Q: The target is the sporulation protein SsgA: MEATIEEEIDLRLVLSPDNGITVPARLRYRTDDPYAVHVSFHIHSDTPVHWTFARELLIEGVFRPCGQGDVRVWPTRHAAQPVVCLALSSPDGDALLETPTVTVSSWLERTLRAVPPGGEAGLLGIEEGLEALLSPES

The starting binder is a nanobody: QLQLVESGGGLVQAGGSMRLSCAASGTISNYYMGWHRQAPGKQRELVAKILRSITYYDDSVKGRFTISRDNTKNTVYLQMNSLKVEDTAVYYCAASEDYDDDGQYWGQGTQVTVSS

Computed backbone of the complex, before any changes:
């Protein structure tokens, strides 16, 4: 019942309006954590940066700006190519990342084939519903 | 240029269902496709969008409307269930290569009237 949808992609880390560098990244989605997506990448060290946020935030960000606080997602263009931007903010600094829309949407489609929209609670509910029913502390 | 033609509108009783179709003159597989609506005296508003198989809905229709597409027929659909009088509007199909809500190409619209 558990599956992991992973893909290695290239993110563009924006350093200035005209300058960015390519950083390799890993996207992960697990069916046992169906509301979340996981992104990890390296900037300047051997220690990867990890972020977890709602899959729905990434889905909405394909269509329009969304998110508040530490994670914001929006569609835009880079050199006439459609991209999805991801702004990540932490006490240690901010990162602005871009990836082609076709890249992120293709991976999201894989996650949606595994767990369709609105199916997240049902997937959790199969196993957790049994546990809740058998638990004395319902 | 991509041409869009809507069909399927008409009169329906509240609580009823209706399916709109939008036929495109060419390949739509990489376009943002969407439905917008404009009620009398109001601004046009987004109803739903689809890119590939990823969908997005306005809160007012979420759970009641479903956007889908058939790339082999270059056609986009809007299934409307549990219709309300406030859903009465002219419904427009739109296509864009960009995320822009206004769209690059628009159909002529199809009237949907929901009677009480």
């Amino acid at each position: 019942m558990e599956a992991t949808i992973e893909e290695e992609i290239d993110l563009r880390l924006v350093l200035s309006p005209d300058n960015g560098i390519t950083v390799p990244a890993r996207l992960r989605y697990r069916t046992d954590d169906p509301y979340a997506v996981h992104v990890s990448f390296h900037i300047h060290s051997d220690t990867p940066v990890h972020w977890t946020f709602a899959r729905e935030l990434l889905i909405e960000g394909v269509f329009r700006p969304c998110g508040q606080g530490d994670v914001r997602v929006w569609p835009t263009r880079h050199a006439a190519q459609p991209v999805v931007c991801l702004a990540l903010s932490s006490p240690d600094g901010d990162a602005l990342l871009e990836t082609p829309t076709v890249t992120v949407s293709s991976w999201l489609e894989r996650t949606l084939r595994a767990v369709p929209p609105g199916g997240e609670a049902g997937l959790l509910g199969i196993e957790e519903g049994l546990e809740a029913l058998l638990s004395p502390e319902s | 240029q991509l041409q869009l033609v809507e069909s399927g509108g008409g009169l329906v009783q509240a609580g009823g269902s209706m399916r709109l179709s939008c036929a495109a003159s060419g390949t739509i597989s990489n376009y943002y496709m969407g439905w917008h609506r404009q009620a009398p005296g109001k601004q046009r508003e987004l109803v739903a969008k689809i890119l590939r198989s990823i969908t997005y809905y306005d809160d007012s229709v979420k759970g009641r409307f479903t956007i889908s597409r058939d790339n082999t027929k270059n056609t986009v659909y809007l299934q409307m269930n549990s219709l309300k009088v406030e859903d009465t509007a002219v419904y427009y199909c739109a296509a864009s290569e960009d995320y822009d809500d206004d769209g690059q190409y628009w159909g002529q619209g199809t009237q949907v009237t929901v009677s009480s």

Where do they meet?

A: All structures and binding effects here are predictions, not measurements. Numbering runs sequentially along each chain, without an antibody scheme. The site centers on target Phe63, surrounded by binder Tyr32 from CDR1 and Lys49, Leu51, Ile54 and Tyr56 from CDR2. Binder Arg52 and Ser53 engage target Glu109, while CDR3 reaches the target strand from Pro75 to Arg77.

Q: Does the binder hold tighter, looser or the same with Tyr32→Arg + Ile54→Asn + Thr55→Tyr?

A: Far looser, by prediction, so the starting design remains the parent sequence. Binder Tyr32 and Ile54 both lie against target Phe63, which Thr55 only grazes. The variant has no reliable pose. Polar replacements may suit this hydrophobic patch poorly, but their individual effects cannot be separated.

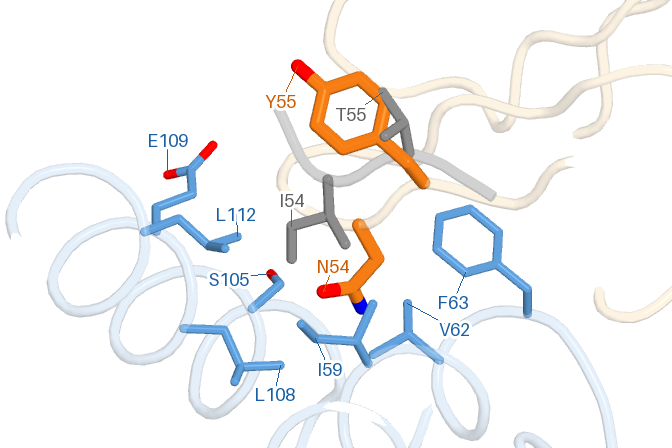
Ile54→Asn + Thr55→Tyr overlaid on the parent pose, with old side chains gray, new ones orange, and target residues including Phe63 and Leu108 blue. Here and below, any dashes link polar atoms that lie close in one sampled model; the text counts only contacts that most of the models share.

Q: Which way does affinity move with Tyr32→Phe + Ile50→Val + Leu51→Ala?

A: Sharply downward in the prediction, and the parent stays. No dependable pose emerges. Phenylalanine lacks the hydroxyl that probably makes binder Tyr32's hydrogen bond to the target Val62 backbone, and the other substitutions shrink side chains beside target Phe63. Either loss could matter.

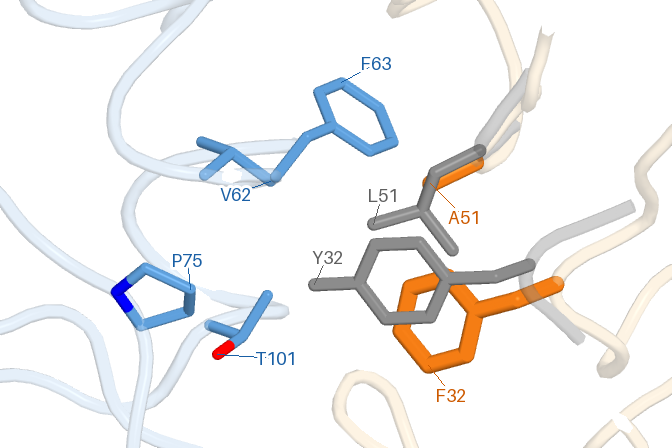
Tyr32→Phe + Leu51→Ala with target Val62, Phe63 and Pro75.

Q: Does Tyr99→Trp + Asp100→Ser enhance affinity over the parent sequence?

A: Yes, predicted affinity rises, and both substitutions carry forward. Binder Tyr99 rests on target Pro75 and Thr76; tryptophan keeps those contacts and adds target Phe63 and Arg77. Its larger ring plausibly bridges strand and helix. Binder position 100 makes no lasting contact either way, though it may contribute indirectly.

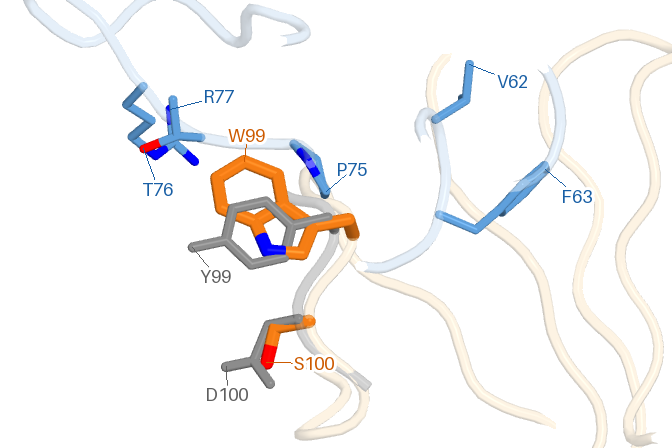
Tyr99→Trp + Asp100→Ser with target Phe63, Pro75, Thr76 and Arg77.

Q: Would you keep or drop Leu51→Ile + Arg52→Asn + Tyr56→Ala?

A: Drop it; modeled binding suffers badly. Binder Ile51 still meets target Phe63, but position 52 trades its salt bridge with target Glu109 for contact with Val102, and Ala56 no longer reaches target Glu60 or Arg64. Binder Ser53 also loses its backbone hydrogen bond to Glu109, and Asp98 its salt bridge to target Arg77, suggesting a wider shift.

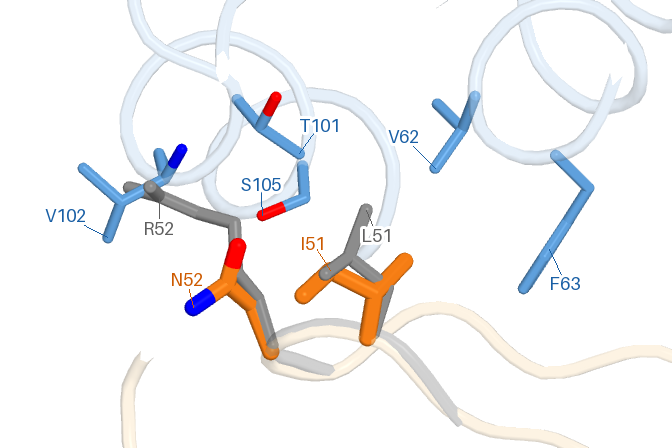
Arg52→Asn + Leu51→Ile with target Phe63 and Val102, the old binder overlaid on the new pose.

Q: What is the verdict on Ile54→Leu + Tyr56→Phe: tighter, looser or the same?

A: Tighter, as modeled, and this becomes the parent sequence. Binder Leu54 retains target Phe63, Ser105, Leu108 and Glu109 and adds Val62, so leucine's shape may fit better between the helices. Binder Phe56 gives up a hydrogen bond to target Arg64 but preserves the ring's packing.

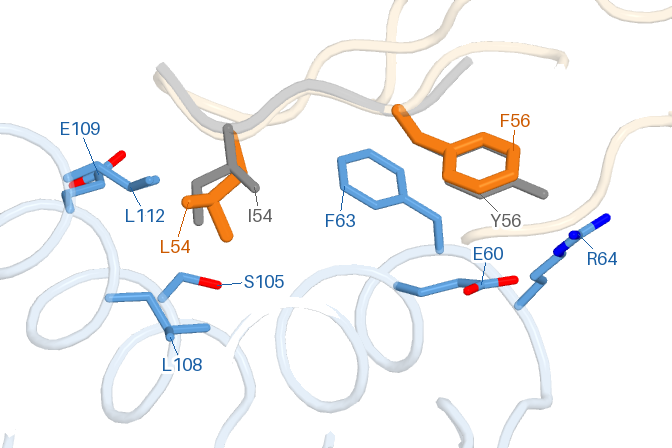
Ile54→Leu + Tyr56→Phe with target Phe63, Arg64, Leu108 and Glu109.

Q: Where does Phe56→Tyr + Trp99→Tyr take affinity?

A: Essentially nowhere, by prediction, so the parent stands. Binder Tyr56 regains the hydrogen bond to target Arg64, while the smaller ring at 99 loses target Phe63 and Arg77. The gain and loss may cancel.

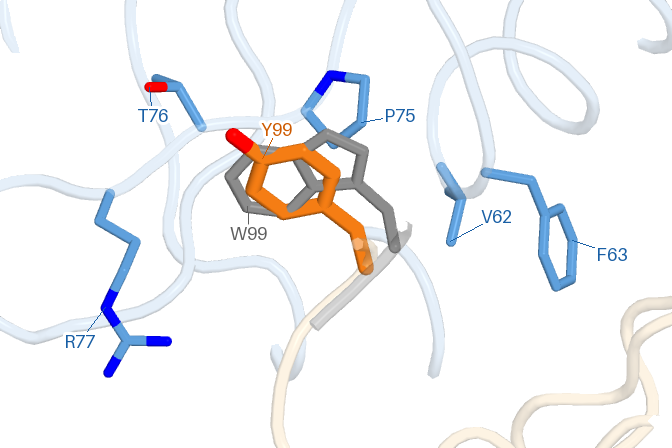
Trp99→Tyr with target Phe63, Pro75, Thr76 and Arg77.

Q: Is affinity enhanced with Leu51→Ser + Ser53→Asn + Thr55→Trp?

A: No, it is predicted to be greatly diminished, and the parent is retained. The variant cannot be placed with confidence. In the parent, binder Leu51 contacts target Phe63, and Ser53 hydrogen-bonds to target Glu109. Disturbing these, or adding bulk at binder position 55, could be responsible.

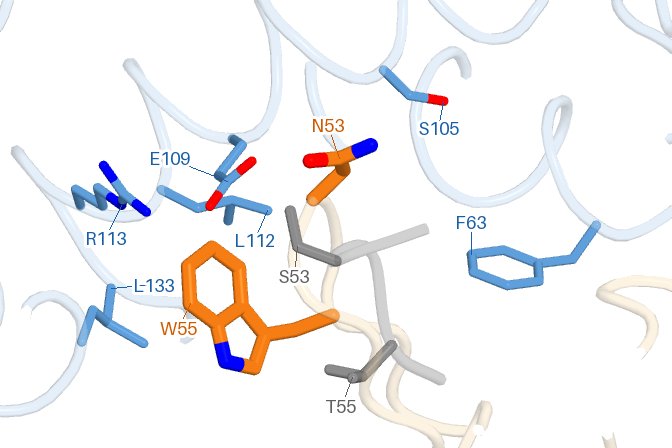
Ser53→Asn + Thr55→Trp with target Phe63, Glu109 and Leu112.

Q: Should Leu54→Phe + Thr55→Ile be kept or dropped?

A: Dropped; computed binding is far weaker. Binder Leu54 nestles among five target residues, whereas Thr55 only brushes target Ile59 and Phe63. A rigid ring may not fit leucine's space, though without a trustworthy pose that remains an inference.

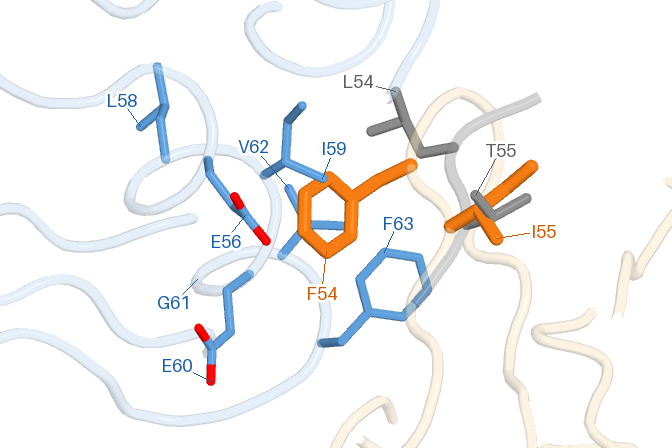
Leu54→Phe + Thr55→Ile overlaid on the parent pose, with target Ile59, Val62 and Phe63.

Q: Is binding tighter, looser or the same with Tyr32→Trp + Ser53→Lys + Leu54→Ile?

A: Much looser, the prediction says, so nothing carries forward. There is no convincing pose. Earlier parents accommodate Ile54, so suspicion falls more on the binder's bulkier Trp32 beside target Val62, or on a long lysine replacing the serine bonded to target Glu109.

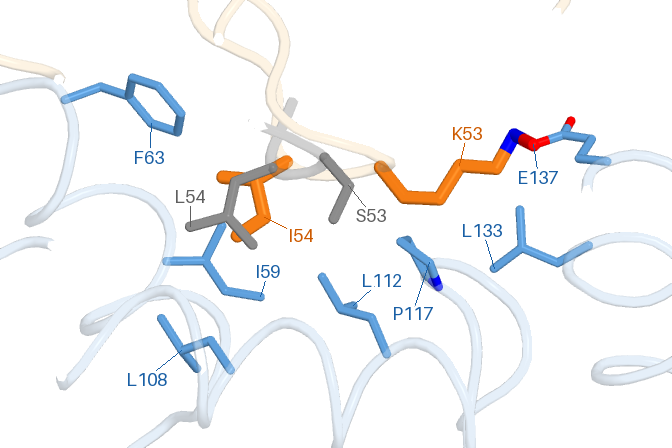
Leu54→Ile + Ser53→Lys with target Ile59, Phe63, Leu108 and Leu112.

Q: In which direction does Thr55→Ile + Glu97→Tyr move affinity?

A: Predicted affinity stays about level, and the parent is unchanged. Binder position 55 still skims target Ile59 and Phe63, and 97 exchanges a faint contact with target Arg77 for one with Pro82. Tolerance of Ile55 here suggests that Phe54 is the trouble in their earlier pairing.

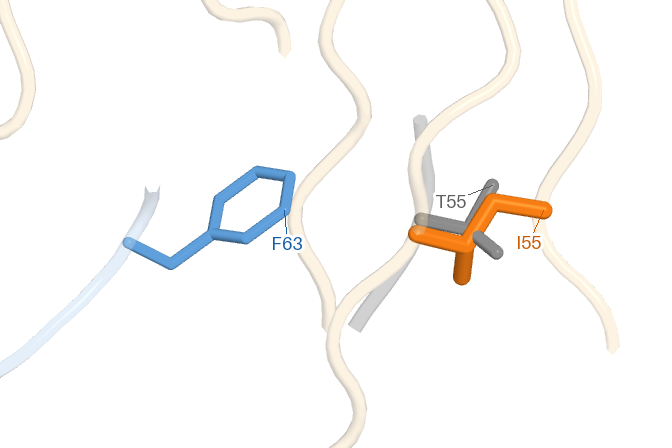
Thr55→Ile with target Phe63.

Q: Does Thr55→Gly + Phe56→Ile + Asp98→Asn improve on the parent's affinity?

A: No, modeled affinity falls, so the parent stays. Binder Gly55 remains marginal and Asn98 gains a hydrogen bond to target Arg77, but Ile56 keeps only target Phe63, losing Glu60 and Arg64. Binder Tyr32 also loses packing against target Val62. A flat ring at 56 probably covers this surface better than a branched chain.

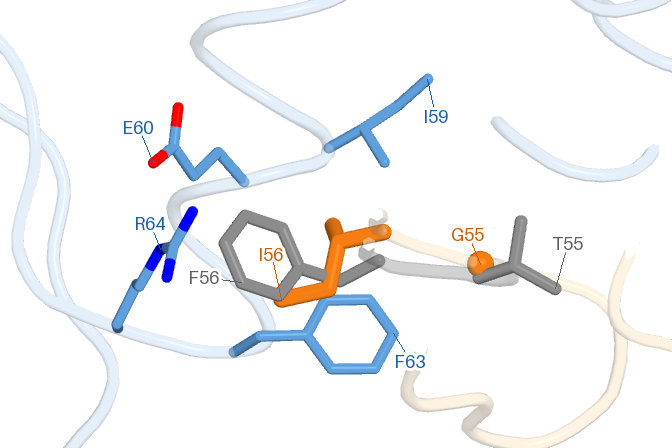
Phe56→Ile + Thr55→Gly with target Ile59, Glu60, Phe63 and Arg64.

Q: Would you keep Phe56→Tyr + Trp99→Tyr + Asp101→Ser, or drop it?

A: Drop it; binding is expected to suffer. The two tyrosines repeat their earlier, roughly neutral trade, which points to Asp101→Ser. Neither residue at binder position 101 touches the target steadily here, so contacts do not explain the decline. Asp101 does pair with target Arg64 in the starting design, so its charge may matter.

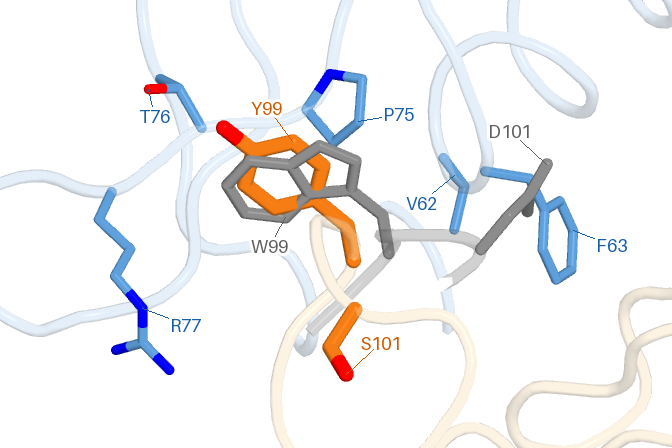
Trp99→Tyr + Asp101→Ser with target Phe63, Pro75 and Arg77.

Q: What about Tyr32→His + Phe56→His: tighter, looser or the same?

A: About the same, as computed, leaving the parent in place. Binder His32 loses the hydrogen bond to target Val62 and most of its packing, and Ser53 loses a bond to target Glu109. Binder His56 still lies against target Phe63 and Arg64 and now hydrogen-bonds to Glu60, which may compensate.

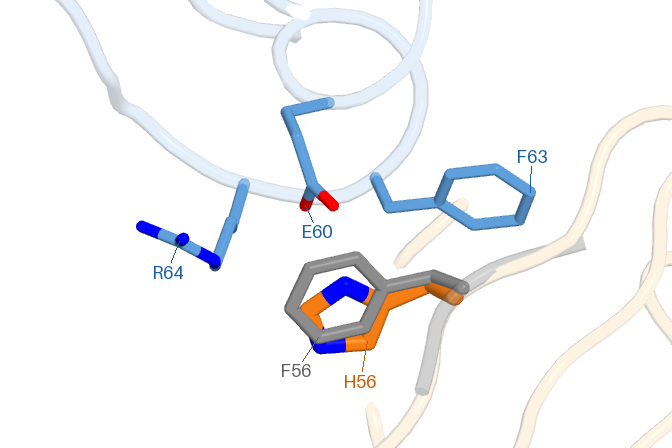
Phe56→His with target Glu60, Phe63 and Arg64.

Q: Which way does affinity go with Phe56→Tyr + Gly103→Ala + Gln104→Glu?

A: Upward, by prediction, and all three join the parent sequence. Binder Tyr56 keeps its packing and restores the hydrogen bond to target Arg64, now alongside both Leu54 and Trp99. Binder positions 103 and 104 have no persistent target contact before or after, but might influence CDR3, so tyrosine cannot take sole credit.

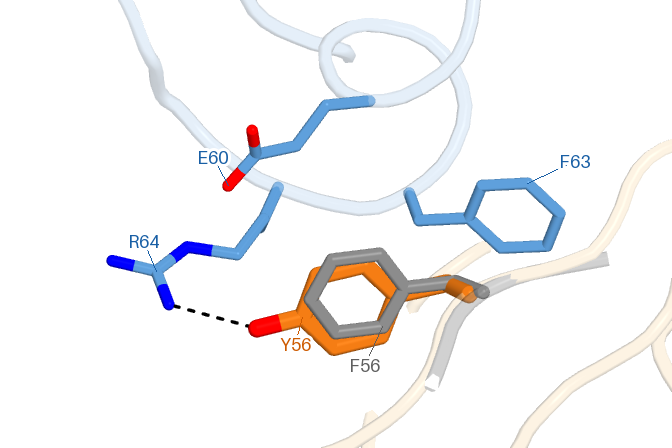
Phe56→Tyr with target Glu60, Phe63 and Arg64.

Q: Does Leu51→Arg + Arg52→Ser show enhanced affinity?

A: No, computed affinity is diminished, and the parent holds. Binder Arg51 still contacts target Phe63, but Ser52 loses the salt bridge to target Glu109 and nearly all packing along that helix. Binder Leu54 also loses target Glu109 and Leu112. An arginine one position over apparently cannot stand in.

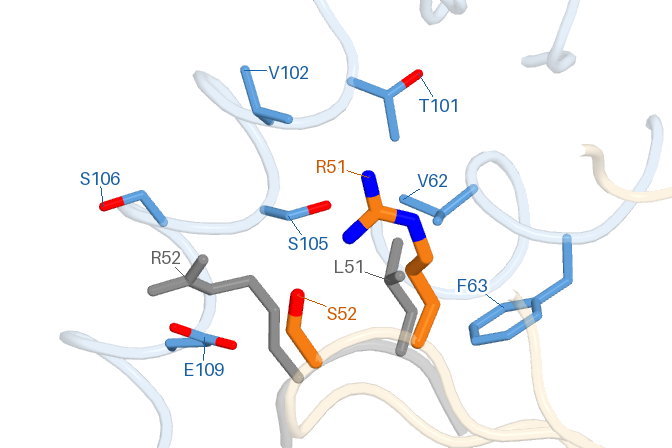
Arg52→Ser + Leu51→Arg with target Phe63, Ser105, Ser106 and Glu109.

Q: Which design comes out best overall?

A: The one carrying Ile54→Leu + Tyr99→Trp + Asp100→Ser + Gly103→Ala + Gln104→Glu: QLQLVESGGGLVQAGGSMRLSCAASGTISNYYMGWHRQAPGKQRELVAKILRSLTYYDDSVKGRFTISRDNTKNTVYLQMNSLKVEDTAVYYCAASEDWSDDAEYWGQGTQVTVSS

It is predicted to bind far better than the start, with a confidently modeled interface.

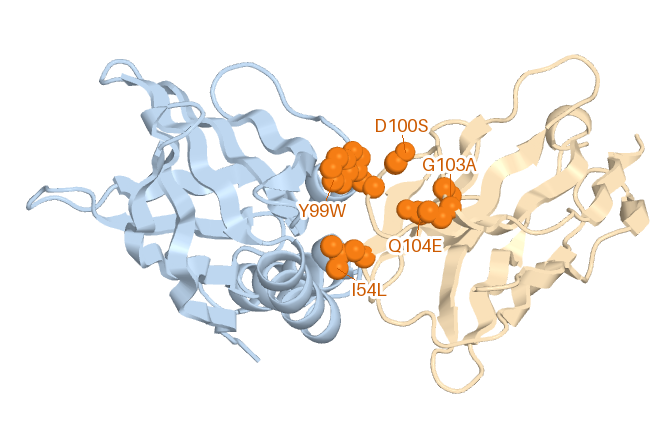
The whole complex, with the target pale blue, the binder pale orange and side chains that differ from the start as orange spheres.

Q: What does this target want from a binder?

A: The predictions favor enclosing target Phe63 with nonpolar and aromatic side chains. On the binder, that means leucine at 54 between the helices, tryptophan at 99 reaching the strand, and a ring at 56, where tyrosine can also bond to target Arg64. Binder Tyr32 and Leu51 complete the enclosure. Around it, they favor binder Arg52 and a small, polar Ser53 facing target Glu109, and retaining binder Asp101. Binder Asp98 adds a salt bridge to target Arg77.

They disfavor combinations that remove the ring at binder position 56, shorten Arg52, enlarge Ser53, shrink Leu51, or put a polar or aromatic residue at 54. Each of those changes comes with other substitutions, so its individual cost is inferred.